Designing a nanobody against a DUF2007 domain-containing protein

The target was a DUF2007 domain-containing protein from a Flavobacteriales bacterium.

Target sequence: MTNNWIKVYTSTEPYKIELLKGFLLKHNIKAISINKKDSSYLVFGDIELFVTSKDVLHAKNLINKQEDEQDA

Starting nanobody, numbered sequentially along the chain: QVQLQESGGGLVQPGGSLRLSCAASGSISRILFTGWYRQAPGKQRELVAAILFVDITHYADSVKGRFTISRDNAKNTVYLQMNSLKPEDTAVYYCTAEKSSSREDYWGQGTQVTVSS

Here is the predicted structure of the unmutated complex.
Amino acid sequence: MTNNWIKVYTSTEPYKIELLKGFLLKHNIKAISINKKDSSYLVFGDIELFVTSKDVLHAKNLINKQEDEQDA
Amino acid sequence: QVQLQESGGGLVQPGGSLRLSCAASGSISRILFTGWYRQAPGKQRELVAAILFVDITHYADSVKGRFTISRDNAKNTVYLQMNSLKPEDTAVYYCTAEKSSSREDYWGQGTQVTVSS
């Protein structure tokens, strides 16, 4: 499969990215970050956090929690 | 809209303690991060402490071991316990919150902490 990584969070604050990476890893979700500020020609403040497509729904649920209690 | 109200600031001697409170109200559904920043005159705003959900914490190196952040979800309140205060801790302290649904950052009006002999 090509291009399995899906963005789930962005912040200009590195500490938020690191705390979320550790939190997701605790839930067995591997995450990577890409720092847009690495471009020498562009002034960006954003760090983007990605998970694989198999984990995206679980990661979004953990990060973006709505009161999503659905009983079957 | 989230409204944040700080309290607990004041004048204290070096070595003393203060406890700051930040009460959240309004549309306070899932709050992802809460935290404290400070700004002294002529300086840039800096992170002091932050908490993800209810128990995952981060501290600036300058306050580690002296400050403790905590969150009481039943009261929708975040606390900053500040011990062993130094003159360098003098600043306006701002409470912040980030909602998970909107990713929008909210800020309080600030509370003055002055550490002076």
């Amino acid at each position: 499969m090509t291009n399995n990584w899906i963005k789930v969070y962005t912040s200009t604050e590195p500490y938020k990215i690191e705390l979320l990476k550790g939190f997701l890893l605790k839930h067995n979700i591997k995450a990577i970050s890409i720092n847009k500020k690495d471009s020498s020609y562009l002034v960006f403040g954003d760090i983007e956090l990605f998970v694989t497509s198999k984990d995206v729904l679980h990661a979004k649920n953990l990060i973006n929690k709505q009161e999503d209690e659905q009983d079957a | 809209q989230v409204q944040l109200q700080e309290s607990g600031g004041g004048l204290v001697q070096p070595g003393g303690s203060l406890r700051l409170s930040c009460a959240a109200s309004g549309s306070i559904s899932r709050i992802l991060f809460t935290g404290w920043y400070r700004q002294a005159p002529g300086k840039q705003r800096e992170l002091v402490a932050a908490i993800l959900f209810v128990d995952i914490t981060h501290y600036a190196d300058s306050v580690k071991g002296r400050f403790t952040i905590s969150r009481d979800n039943a009261k929708n309140t975040v606390y900053l316990q500040m011990n062993s205060l130094k003159p360098e801790d003098t600043a306006v302290y701002y409470c912040t919150a980030e909602k998970s649904s909107s990713r929008e950052d909210y800020w309080g009006q600030g509370t003055q902490v002055t550490v002076s002999s």

Every structure and outcome here reflects a prediction model's view of the interface, not a laboratory measurement.

(1) The first candidate combined L52V in CDR2 with S100E in CDR3 and was predicted to impair binding severely. In the starting nanobody, Leu52 lay against the target's helical residues Leu19, Leu20 and Phe23, while Ser100 met the target's Asn64. The candidate could not be placed reliably, so neither the shorter hydrophobic side chain nor the new charge could be singled out. The starting sequence remained the working design.

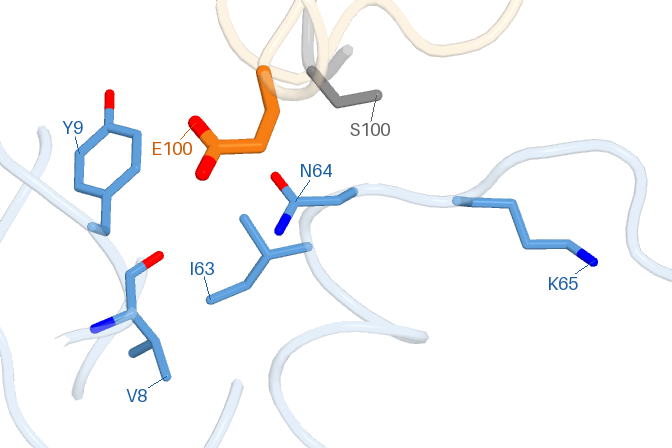
S100E, overlaid on the earlier design's pose, with the old side chain in gray, the new one in orange and target residues Val8, Tyr9, Ile63, Asn64 and Lys65 in blue. Throughout, dashed lines are the polar contacts of just the one model drawn; the text goes by what most predictions agree on, which may be fewer bonds.

(2) The CDR2 change I56F came out ahead in the prediction. Ile56 had rested against the target's Phe23, and phenylalanine kept that contact while also reaching the target's Lys26. The larger aromatic side chain probably covered more of this helix face. Phe56 entered the working design.

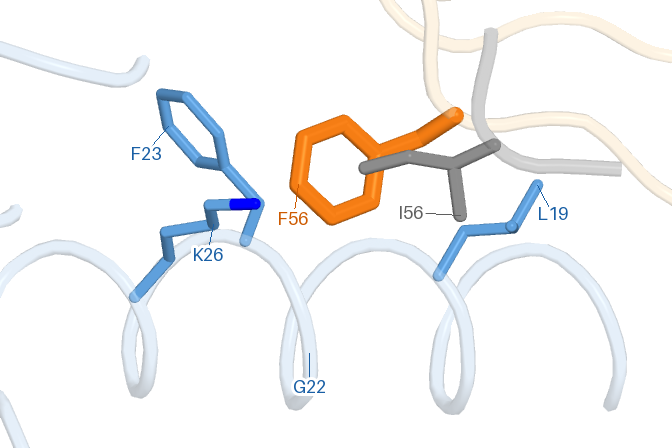
I56F beside target residues Leu19, Gly22, Phe23 and Lys26.

(3) E98D, in CDR3, underperformed in silico and was dropped. Glu98 had packed against and hydrogen-bonded to the target's Tyr9 while forming a salt bridge with its Lys16. Aspartate preserved the salt bridge but lost Tyr9. Being one methylene shorter, it apparently supplied the charge without the reach to serve both partners.

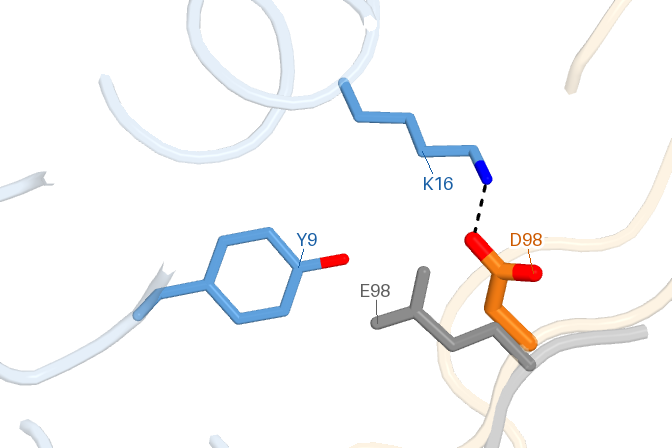
E98D with target residues Tyr9 and Lys16.

(4) Together, V54N in CDR2 and S101D in CDR3 were predicted to improve binding. Val54 had made no consistent contact, whereas Asn54 settled against the target's Phe23. Binder position 101 only grazed the target's Asn64, as either serine or aspartate. The new packing offered a possible explanation, but the changes were not tested apart. Both were carried forward.

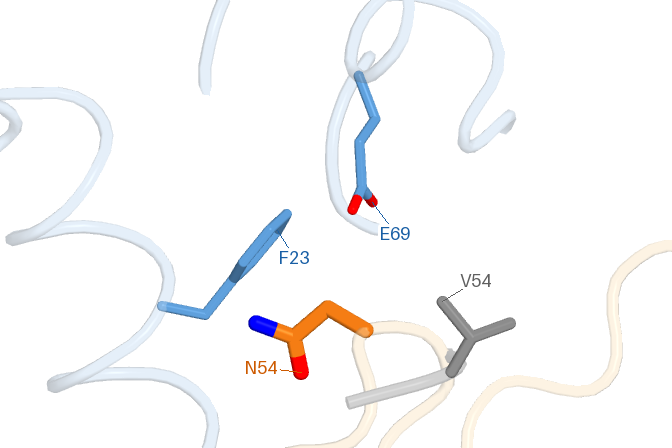
V54N near target residues Phe23 and Glu69.

(5) The next candidate, carrying N54Y and T57D in CDR2, came out behind in the prediction. Tyrosine gave up Asn54's contact with the target's Phe23 and merely brushed its Asp71. Binder position 57 stayed at the fringe of the target's Leu19. Elsewhere, the binder's Ser100 gained packing against the target's Ile63. Losing Phe23 may have mattered, although a cost from the added charge could not be excluded. Neither change was kept.

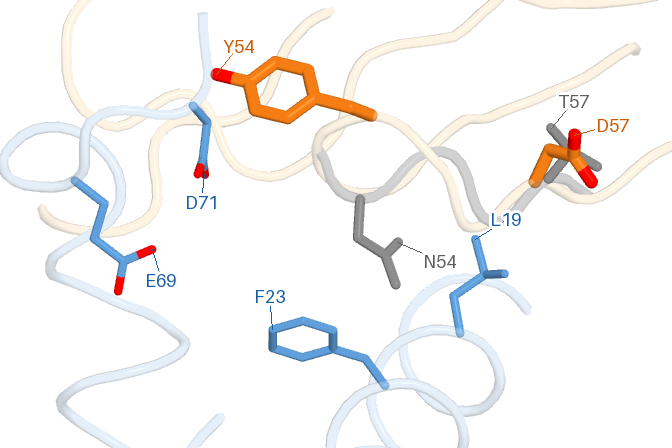
N54Y and T57D with target residues Leu19, Phe23, Glu69 and Asp71.

(6) H58E, also in CDR2, was expected to hurt greatly and was discarded. The histidine ring had lain against the target's Tyr15 and Leu19, and with glutamate no dependable arrangement of the complex emerged. A carboxylate, which is costly to remove from water, was probably a poor substitute on this largely nonpolar surface.

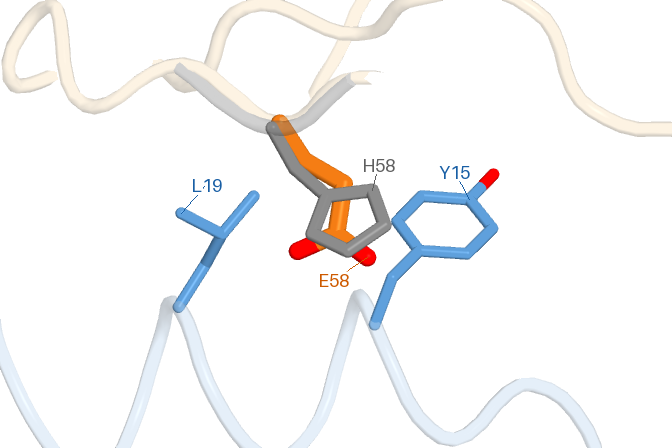
H58E, overlaid on the earlier design's pose, with target residues Tyr15 and Leu19.

(7) With D55G in CDR2 and S100G in CDR3, the nanobody outperformed the working design in silico. Binder position 55 had no lasting target contact before or after. Ser100 had packed against the target's Asn64 and hydrogen-bonded to its backbone, whereas Gly100 only skimmed target residues Ile63, Asn64 and Gln66. However, the binder's neighbouring Asp101 gained a backbone-to-backbone hydrogen bond with Asn64. Glycine's small size and flexibility may have let the main chains pair, though D55G could also have contributed. Both changes joined the working design.

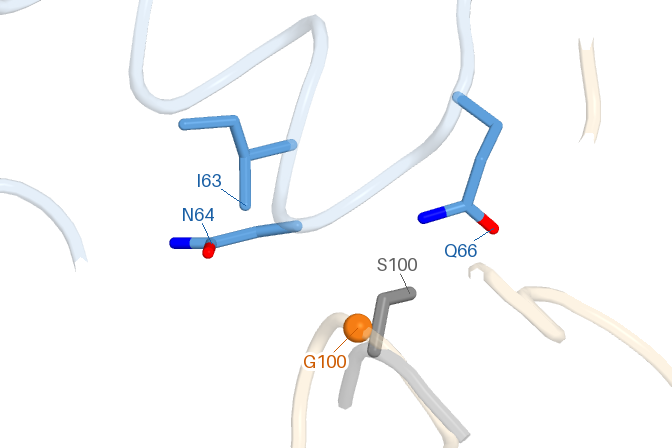
S100G beside target residues Ile63, Asn64 and Gln66.

(8) Pairing R30Y in CDR1 with G100L left the candidate far behind in the prediction. Arg30 had leaned on the target's Lys65, but tyrosine made only glancing contact with its Gln66, Glu67 and Asp68. Leu100 packed against the target's Ile63 and Asn64, yet the binder lost the hydrogen bonds from Asp101 and Arg103 to the target backbone at Asn64 and Val8, respectively. Its Tyr37 also stopped packing against the target's Tyr15. Leucine may have displaced CDR3, but its effect could not be separated from that of R30Y. The pair was rejected.

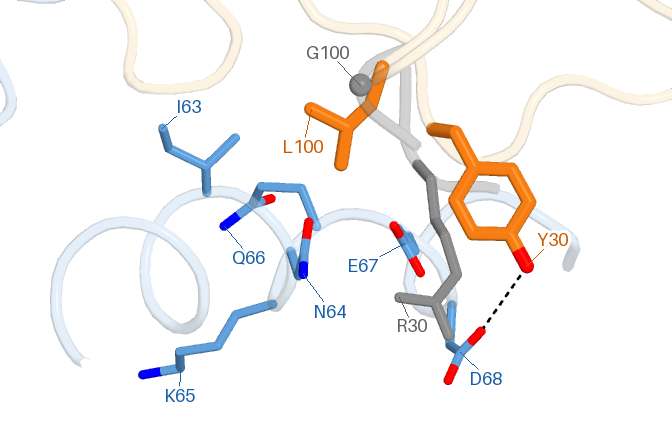
R30Y and G100L along target residues Ile63 through Asp68.

(9) G100M alone was predicted to impair binding, so glycine stayed. Methionine packed against target residues Ile63, Asn64 and Lys65, a stretch that glycine had hardly engaged, while the binder's Phe53 lost contact with the target's Gln66. Extra local packing seemed to come at the expense of the surrounding fit.

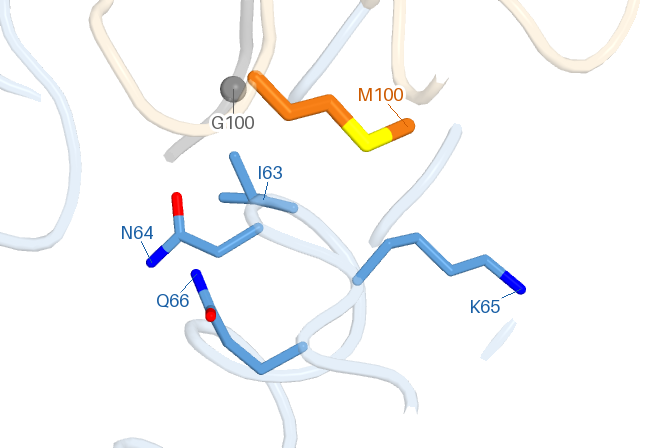
G100M with target residues Ile63, Asn64, Lys65 and Gln66.

(10) A candidate bearing I31V in CDR1 and F56A underperformed in silico and was set aside. The backbone hydrogen bond from the binder's Ile31 to the target's Gln66 disappeared with valine. Phe56 had covered target residues Gly22, Phe23 and Lys26, whereas alanine scarcely reached the target's Leu19. This agreed with the earlier advantage of a large ring at position 56, although either loss could have contributed.

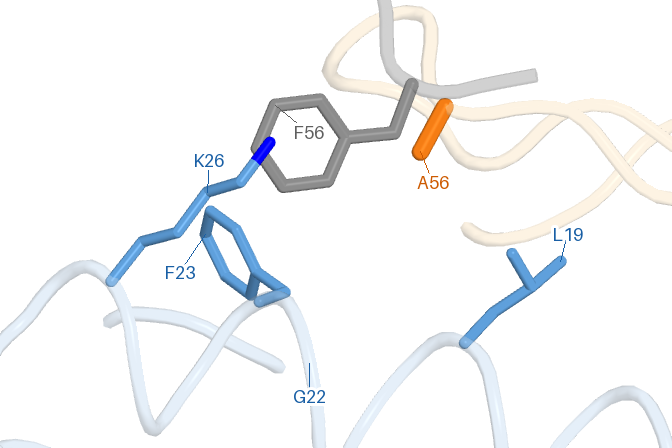
F56A beside target residues Leu19, Gly22, Phe23 and Lys26.

(11) L32V in CDR1, combined with L52M, was expected to hurt substantially. Leu32 had nestled among the target's Tyr9, Ile63 and Gln66, but valine retained only a faint contact with Ile63. Met52 kept leucine's target partners, Leu19, Leu20 and Phe23. Elsewhere, the binder's Tyr37 traded packing with the target's Tyr15 for a hydrogen bond to its Glu13, Phe56 replaced His58 against the target's Leu19, and Arg30 left the target's Lys65. Shortening residue 32 seemed the likelier cause, though it was not isolated. Both leucines were retained.

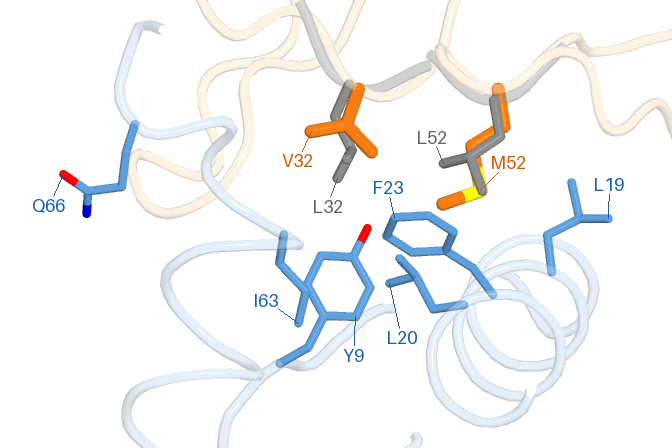
L52M and L32V among target residues Tyr9, Leu19, Leu20, Phe23, Ile63 and Gln66.

(12) E98H came out behind in the prediction and was not adopted. Histidine still hydrogen-bonded to the target's Tyr9 and touched its Lys16, but the salt bridge was gone, as were the bonds from the binder's Asp101 and Arg103 to the target backbone. New contacts, including a salt bridge from Arg103 to the target's Asp46, did not compensate. Taken with E98D, this suggested that the position needed both glutamate's charge and its length.

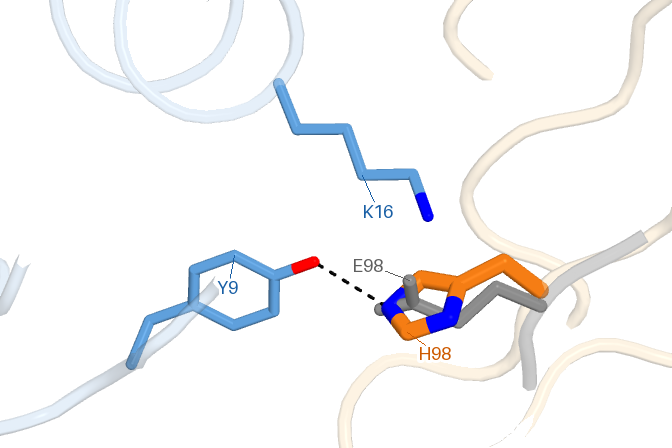
E98H with target residues Tyr9 and Lys16.

(13) The changes L32F and F56Q together underperformed in silico by a wide margin. Phe32 kept the target's Ile63 and Gln66 but contacted its Leu20 in place of Tyr9. Gln56 only brushed the target's Leu19, Phe23 and Lys26, on the helix where phenylalanine had packed. The binder's Tyr37 gained a hydrogen bond to the target's Glu13. The altered fit at position 32, the missing ring at 56, or both could have been responsible, and the working design stood.

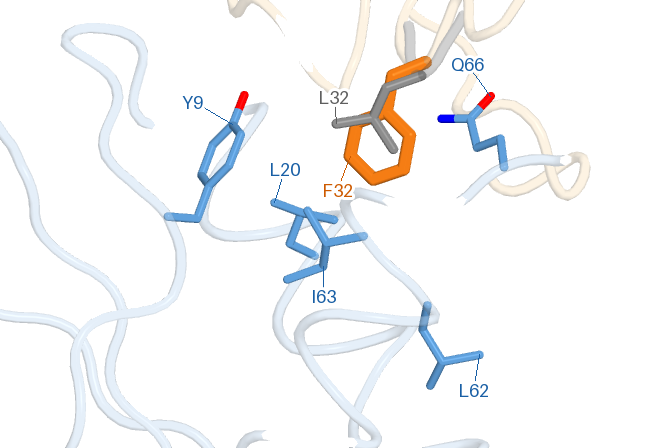
L32F among target residues Tyr9, Leu20, Leu62, Ile63 and Gln66.

(14) On its own, L32D was predicted to impair binding sharply. Where leucine had fitted against the target's Tyr9, Ile63 and Gln66, aspartate yielded no trustworthy model of the complex. A short, charged side chain presumably could neither fill this mostly hydrophobic site nor tolerate burial in it. Leu32 was kept.

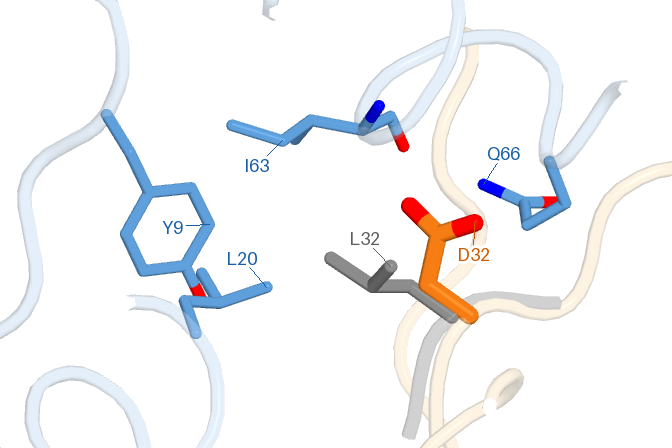
L32D, overlaid on the earlier design's pose, with target residues Tyr9, Leu20, Ile63 and Gln66.

(15) G100Y was expected to hurt and was not carried forward. Unlike glycine, tyrosine packed against the target's Tyr9, Ile63 and Asn64 and hydrogen-bonded to the backbone of its Val8. Meanwhile, CDR1 residues Arg30, Leu32 and Phe33 lost their respective contacts with the target's Lys65, Ile63 and Leu20. As with methionine, a bulky residue appeared to win contacts of its own by disturbing others.

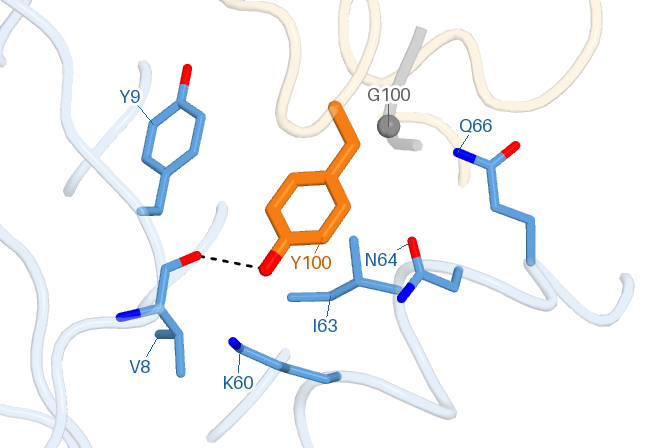
G100Y with target residues Val8, Tyr9, Lys60, Ile63, Asn64 and Gln66.

(16) The CDR3 change D105V came out about level in the prediction. Asp105 had formed a salt bridge with the target's Lys16, and valine made no persistent contact. The contacts did not explain why this loss was tolerated, though the binder's Glu98 may have been a sufficient partner for that lysine. The working design kept Asp105.

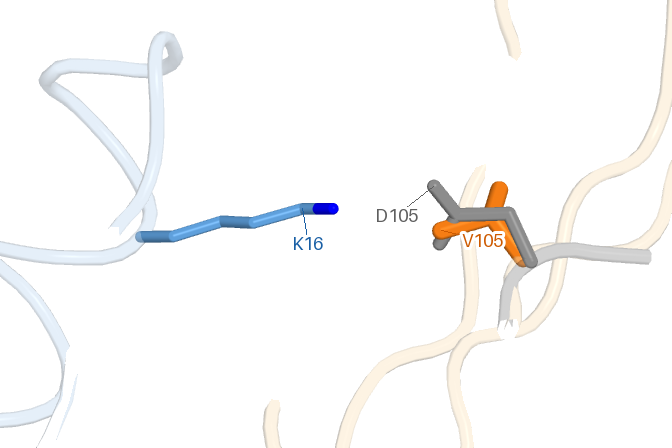
D105V near target residue Lys16.

The best design overall carried V54N, D55G, I56F, S100G and S101D. It came out far ahead of the starting nanobody in the prediction, and its interface was modelled with confidence.

Final sequence: QVQLQESGGGLVQPGGSLRLSCAASGSISRILFTGWYRQAPGKQRELVAAILFNGFTHYADSVKGRFTISRDNAKNTVYLQMNSLKPEDTAVYYCTAEKGDSREDYWGQGTQVTVSS

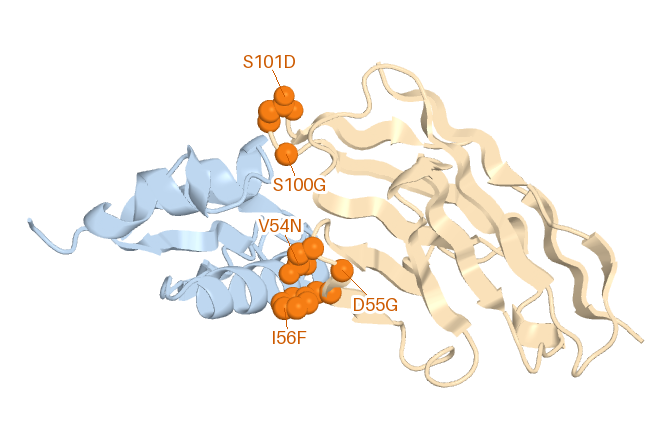
The whole final complex, with the target in pale blue, the binder in pale orange and the side chains that differ from the start as orange spheres.

The predictions favored a binder that covered the target helix from Tyr15 to Lys26 with hydrophobic and aromatic side chains. On the binder, this meant a large ring at position 56 and histidine rather than glutamate at 58, alongside Leu52, which was changed only in pairs. Binder residues Phe33, Tyr37, Leu47, Ala50 and Phe53 also lined this helix but were never varied, and Asn54 added a contact with the target's Phe23. Between the target's Tyr9 and Ile63, leucine was favored at binder position 32: aspartate fared far worse, as did valine and phenylalanine in paired changes.

In CDR3, the predictions favored Glu98, which linked the target's Tyr9 and Lys16, whereas the salt bridge from Asp105 appeared dispensable. They also favored glycine at binder position 100, where the adjacent backbone paired with the target's Asn64. The changes to avoid were acidic residues at 32 or 58, a shorter or uncharged residue at 98, and bulk at 100, even where that bulk made new contacts.